Designing a nanobody against the dematin headpiece

The target is the headpiece (HP) domain of human dematin: VLEQKIYPYEMLVVTNKGRTKLPPGVDRMRLERHLSAEDFSRVFAMSPEEFGKLALWKRNELKKKASLF

The starting nanobody, numbered sequentially rather than by an antibody scheme: EVQLLESGGGLVQPGGSLRLSCAASGFSFYEHGVSWVRQAPGKGPEWVSGISGIAGIEYYARSVEGRFTISRDNSKNTLYLQMNSLRAEDTAVYYCAKLLYLSFDNGHVYIEHRGQGTLVTVSS

Predicted complex (target, then binder):
């Protein structure tokens, strides 16, 4: 089974200042897809499935709060 | 072993304010989400508010949004609930709970562990 490139939350965080270069193979438009299921739950308190049910504006709001936008 | 200890409950008049605390051991609030759940006499549990781990995203039930504020102090492993503009319907035993996840279907909340609770009574 090919594994998507998964990185710790801290390696995926984006800030407007002091931005760290993202790891190889990361989709900047979908940073949250590079979280493990466990880290996804720790960050958002919901499963990726539940997150996907949210409207786009809400998903983007939560990603921004998590510094993954 | 996960342990949660709620405190800060009491008797308060409608429109009043109260601050609840929850001291936790056996897990880290930074690593795991936590929530407040309440249970009024003769009713089932109702999720009130939660805060995710790592990123600290705050979530609120519609019934308390704008009136209650959840917060945490990760250095003390303590969770807080600031309750303002209290109403009689807020009367309940309030529990601190380790949050597994939120589900938007039917408002289900999965509670892994909870404390013994602290009683909040809002009455004239």
């Amino acid at each position: 089974v090919l594994e998507q490139k998964i990185y710790p939350y801290e390696m995926l965080v984006v800030t407007n200042k002091g931005r760290t270069k993202l790891p190889p193979g990361v989709d900047r438009m979908r940073l949250e897809r590079h979280l493990s299921a466990e880290d996804f739950s720790r960050v958002f308190a919901m499963s990726p499935e539940e997150f996907g049910k949210l409207a786009l504006w809400k998903r983007n709001e939560l990603k921004k709060k998590a510094s993954l936008f | 072993e996960v342990q949660l200890l709620e405190s800060g409950g009491g008797l308060v008049q409608p429109g009043g304010s109260l601050r609840l605390s929850c001291a936790a051991s056996g897990f880290s609030f930074y690593e795991h989400g936590v929530s407040w759940v309440r249970q009024a006499p003769g009713k089932g549990p109702e999720w009130v508010s939660g805060i995710s781990g790592i990123a600290g995203i705050e979530y609120y039930a519609r019934s308390v949004e704008g009136r209650f504020t959840i917060s945490r102090d990760n250095s003390k492993n303590t969770l807080y609930l600031q309750m303002n503009s209290l109403r009689a319907e807020d009367t309940a035993v309030y529990y601190c709970a380790k949050l597994l996840y939120l589900s938007f279907d039917n408002g289900h909340v999965y509670i892994e562990h909870r404390g013994q609770g602290t009683l909040v009574t809002v009455s004239s």

All structures and binding outcomes here are computed predictions, not measurements.

Is the p.Gly33Asn candidate going to bind worse than the starting nanobody? No, it is predicted to bind better. The binder's Gly33, in CDR1, has no lasting contact, whereas asparagine hydrogen-bonds to the backbone of target Ser41 and rests against target Ala45. Binder His32 and Ile54 also gain hydrogen bonds to target Arg42, suggesting that the new side chain settles its surroundings. This candidate becomes the parent sequence, on which further substitutions are made.

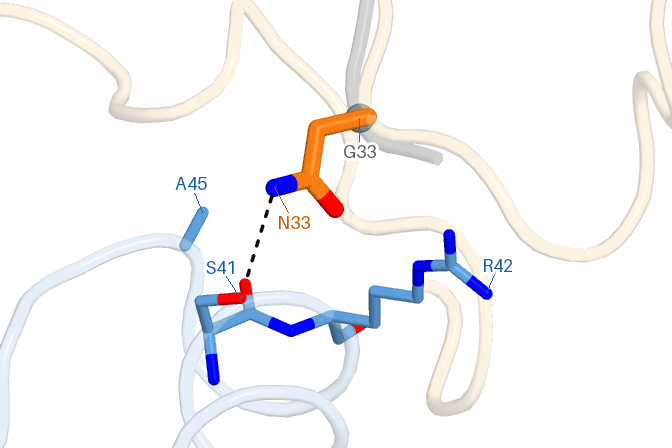
The p.Gly33Asn site, with the old residue in gray, the new side chain in orange, and target Ser41, Arg42 and Ala45 in blue. Each close-up shows one of several predicted models, with close polar atoms joined by dashes; the discussion ignores those that don't recur across predictions.

Does p.His32Tyr + p.Ser52Trp + p.Ile54Gln + p.Tyr101Trp make a weaker binder? Yes, a far weaker one in the prediction. In the parent sequence, His32 and Ile54 hold target Arg42, Ser52 hydrogen-bonds to the backbone of target Val43, and Tyr101 lies against target Met46 and Ser47. The candidate cannot be placed reliably, and the four effects cannot be separated.

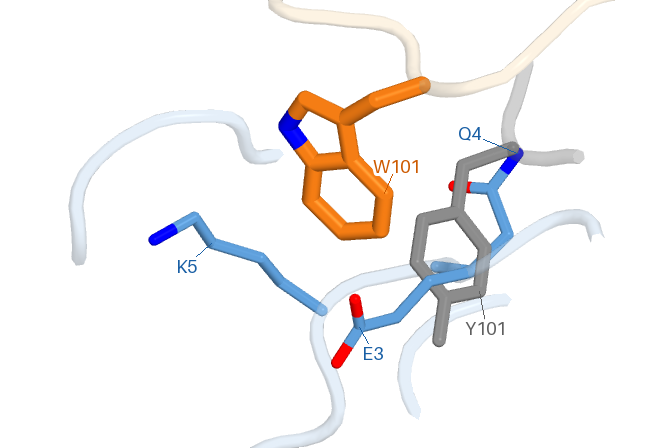
The p.Tyr101Trp site with target Glu3, Gln4 and Lys5, the parent overlaid on the new pose.

Is the interaction likely to be reinforced by p.Leu102Ile? No, it is likely left as is, and the parent sequence stays. Both isomers touch target Ala45 from CDR3 and share a backbone hydrogen bond with it, which may explain why the branching matters little. Nearby, binder Phe104 shifts from target Met46 to target Leu54 and Lys58.

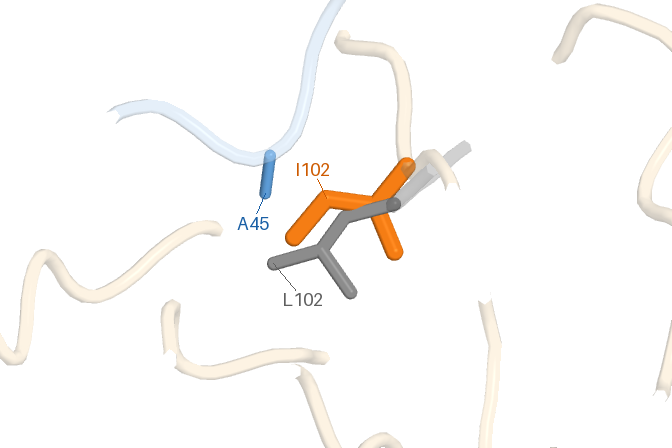
The p.Leu102Ile substitution beside target Ala45.

Does p.His32Tyr + p.Gly53Ala + p.Ile54Leu + p.Glu58Pro weaken or strengthen the grip? It greatly weakens the predicted grip. The parent's His32, Gly53 and Ile54 all hydrogen-bond to target Arg42, while its Glu58 has no stable contact. Proline could distort the binder's backbone, but with no dependable pose, the cause remains open.

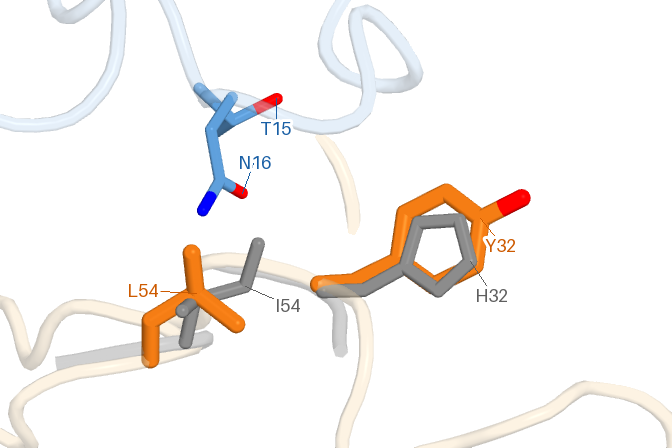
The p.Ile54Leu and p.His32Tyr sites with target Thr15 and Asn16, the parent overlaid on the new pose.

What is the expected outcome of p.Glu31Gln + p.Asn33Trp + p.Ile54Trp + p.Phe104Trp? Binding is likely much impaired relative to the parent sequence. Glutamine lacks the charge behind binder Glu31's salt bridge to target Arg42. Tryptophans replace Asn33 by target Ser41, Ile54 by target Tyr9 and Val43, and Phe104 by target Met46. Crowding is plausible, though the new contacts are too uncertain to confirm it.

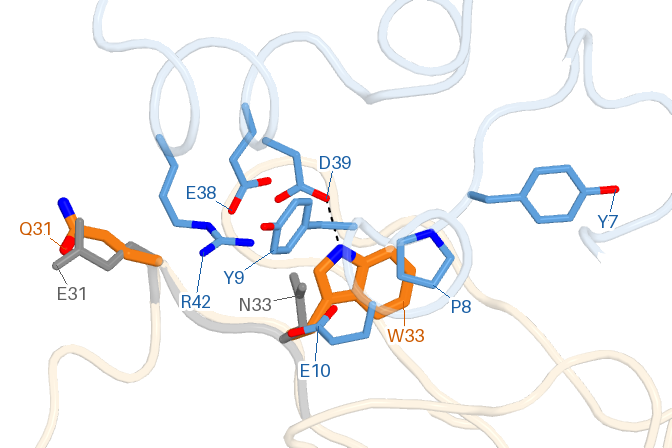
The p.Asn33Trp and p.Glu31Gln sites with target Tyr9, Asp39 and Arg42, the parent overlaid on the new pose.

Does p.Asn33Leu bind better or worse than the parent sequence? Worse; predicted binding drops. Leucine still touches target Ala45, but its side chain cannot hydrogen-bond to target Ser41. Binder His32 and Ile54 lose their hydrogen bonds to target Arg42 too. Since glycine and leucine both trail asparagine, the polar amide probably matters more than simply filling the space.

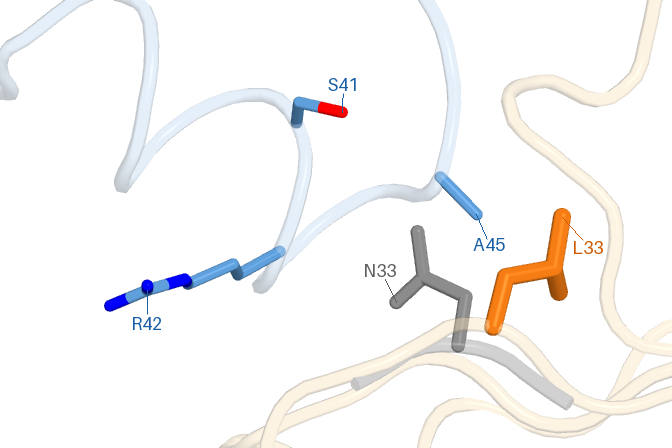
The p.Asn33Leu substitution with target Ser41, Arg42 and Ala45.

Is p.His32Tyr alone going to bind worse? Yes, far worse, as modelled. Binder His32 lies against target Arg42 and hydrogen-bonds to it, whereas tyrosine yields no trustworthy pose. This substitution could be enough to account for both earlier candidates that contain it, although the contacts do not reveal why it is so costly.

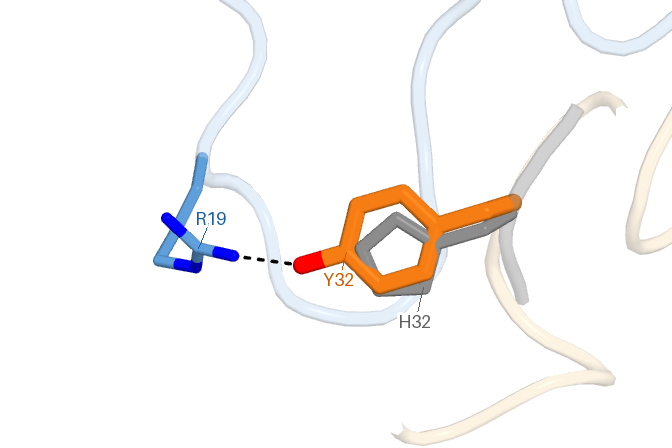
The p.His32Tyr site with target Arg19, the parent overlaid on the new pose.

Does p.Gly53Glu + p.Leu102Val make a weaker binder? Yes, it is predicted to be weaker. Binder Glu53 keeps the backbone hydrogen bond to target Arg42 and adds packing and a salt bridge, but binder Glu31 loses its own bridge and His32 lets go of that arginine. The shorter Val102 loses the backbone bond to target Ala45 and only grazes the surface. Binder Ser103 and Phe104 gain hydrogen bonds to target Glu50, while binder Asp105 brings a like charge near it. The gains apparently fail to cover the losses, and either substitution could be responsible.

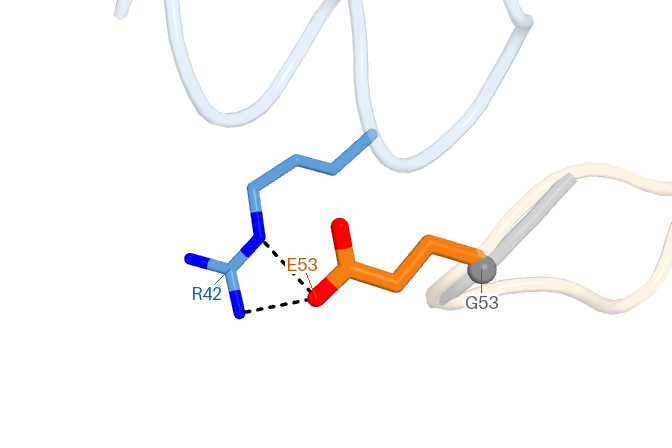
The p.Gly53Glu substitution beside target Arg42.

Is the interaction likely to be reinforced by p.Glu31Asp + p.Ile54Thr + p.Ile57Trp + p.Tyr59Phe? No, it is likely undermined severely. Two binder side chains that meet target Arg42 become shorter, Ile57 grows where it touches target Phe44 and Lys65, and Tyr59 loses the hydroxyl that bonds to the backbone of target Phe44. No convincing arrangement emerges to show which change matters most.

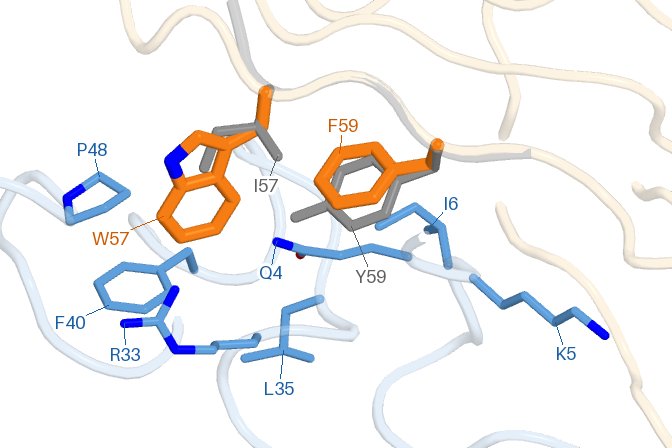
The p.Ile57Trp and p.Tyr59Phe sites with target residues including Ile6, Leu35 and Phe40, the parent overlaid on the new pose.

Does p.Tyr59Met loosen or tighten the hold on the target? It is predicted to loosen it sharply. Binder Tyr59, in CDR2, combines its hydrogen bond to target Phe44 with packing against target Met46 and Leu62. Methionine is hydrophobic but has neither ring nor hydroxyl, and the pose becomes uncertain. One or both features seem to be needed.

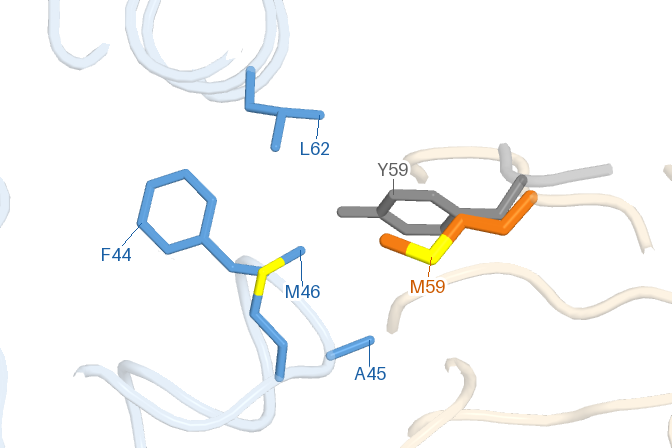
The p.Tyr59Met substitution with target Phe44, Ala45, Met46 and Leu62.

How is p.His32Trp expected to compare with the parent sequence? It is likely comparable, so histidine stays. Tryptophan keeps the packing against target Arg42 but drops the hydrogen bond, which therefore looks dispensable. With this larger ring tolerated, size alone cannot explain the result for tyrosine.

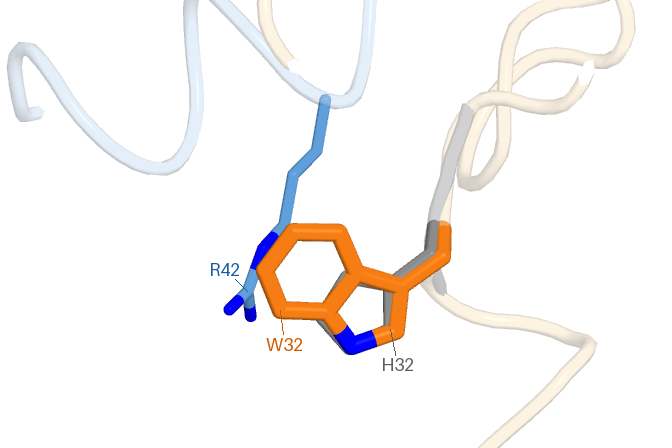
The p.His32Trp substitution beside target Arg42.

Would p.Glu31Asp + p.Asn33Leu + p.Ala55Phe + p.Tyr59Val bind better or worse than the parent sequence? Much worse, by prediction. It removes the side chains that hydrogen-bond to target Ser41 and Phe44, shortens the acid paired with target Arg42, and puts a ring where binder Ala55 meets target Val43 and Ala66. Its placement is unreliable, and several of these changes may contribute.

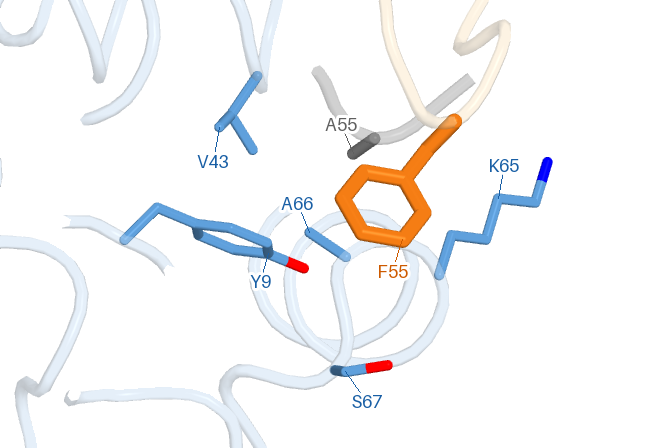
The p.Ala55Phe substitution with target Tyr9, Val43, Lys65 and Ala66.

Is the p.Ala55Leu candidate going to bind worse? Yes, computed binding is far worse. The methyl group of binder Ala55 sits against target Val43 and Ala66, and with leucine the nanobody finds no well-defined position. The likely reading is that this spot has room only for a small side chain.

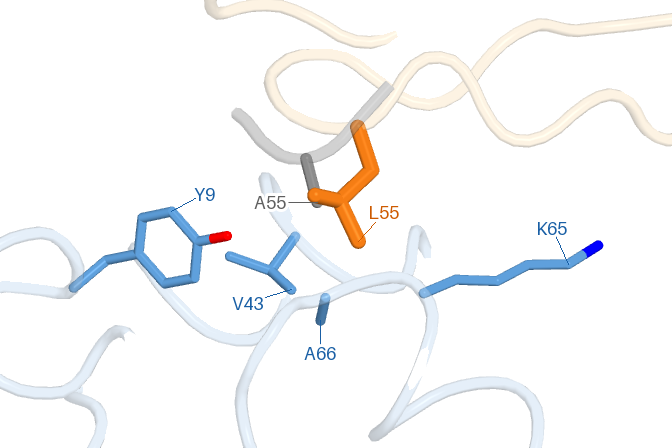
The p.Ala55Leu substitution with target Tyr9, Val43, Lys65 and Ala66.

Does p.Ile54Leu + p.Phe104Leu make a weaker binder? No, it is predicted to make a stronger one. Binder Leu54 covers the same target residues as isoleucine (Tyr9, Asp39, Arg42 and Val43), though without the backbone hydrogen bond to Arg42. Binder Leu104 gives up phenylalanine's contact with target Met46 and finds no steady replacement. These contacts do not explain the gain, and neither substitution can be credited alone. Both join Asn33 in the parent sequence.

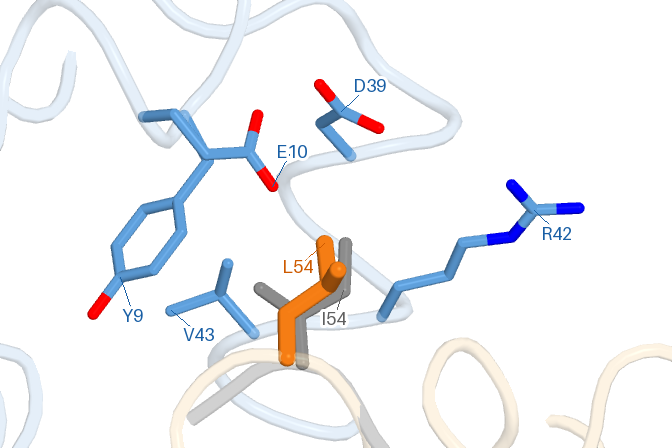
The p.Ile54Leu substitution with target Tyr9, Asp39, Arg42 and Val43.

Is the interaction likely to be reinforced by p.Gly53Ala + p.Leu99Ile + p.Tyr101Gly + p.Val109Ala? Yes, it is likely reinforced. Binder Ala53 keeps the backbone bond to target Arg42 and adds packing against it. In CDR3, Gly101 gives up tyrosine's contacts with target Met46 and Ser47 and only brushes Ala45, while binder positions 99 and 109 have no persistent contact before or after. Binder Glu31 and Leu54 gain backbone hydrogen bonds to target Arg42, and binder Ser52 now touches target Ala45. CDR2 may be seated more snugly, but the credit belongs to the set, and all four are kept.

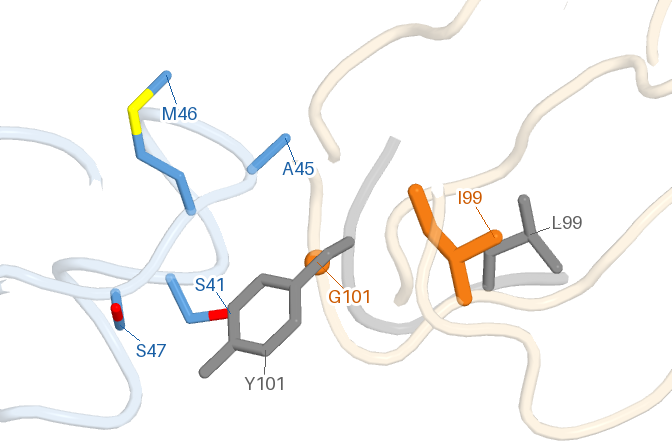
The p.Tyr101Gly and p.Leu99Ile substitutions with target Ser41, Ala45, Met46 and Ser47.

The best design overall carries p.Gly33Asn + p.Gly53Ala + p.Ile54Leu + p.Leu99Ile + p.Tyr101Gly + p.Phe104Leu + p.Val109Ala. It has a confidently modelled interface and is predicted to bind far better than the starting nanobody.

Its sequence is: EVQLLESGGGLVQPGGSLRLSCAASGFSFYEHNVSWVRQAPGKGPEWVSGISALAGIEYYARSVEGRFTISRDNSKNTLYLQMNSLRAEDTAVYYCAKILGLSLDNGHAYIEHRGQGTLVTVSS

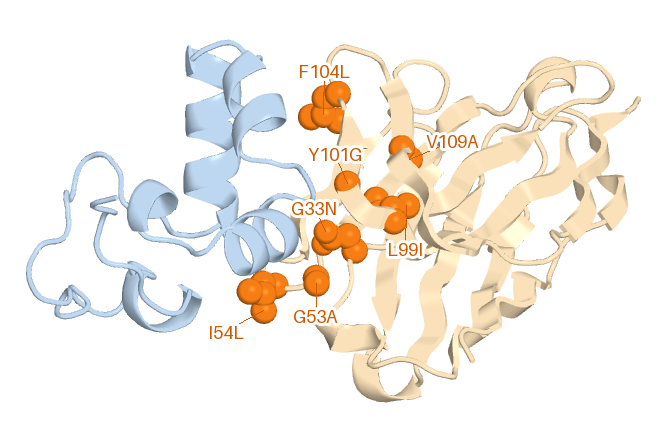
The final complex, with the target in pale blue, the binder in pale orange and side chains that differ from the start as orange spheres.

The predictions favor a binder that hydrogen-bonds along the target's backbone from Ser41 to Ala45. Binder Asn33 and Leu100 engage target Ser41, and binder Glu31, Ala53 and Leu54 surround target Arg42. Binder Ser52, Tyr59 and Leu102 bond to target Val43, Phe44 and Ala45 respectively.

The clearest preferences on the binder are a small polar amide at 33, a small side chain at 55 and tyrosine at 59. Aliphatic residues at 54 and 57 supply packing against target Tyr9, Val43 and Phe44. Binder position 102 accepts leucine or isoleucine, and 32 accepts histidine or tryptophan. Alanine at 53 and smaller residues at 101 and 104 are supported only in combination.

The predictions argue against tyrosine at 32, leucine at 33 or 55, and methionine at 59. They also suggest caution with an extra acid near target Arg42, where a new salt bridge may merely displace an existing one.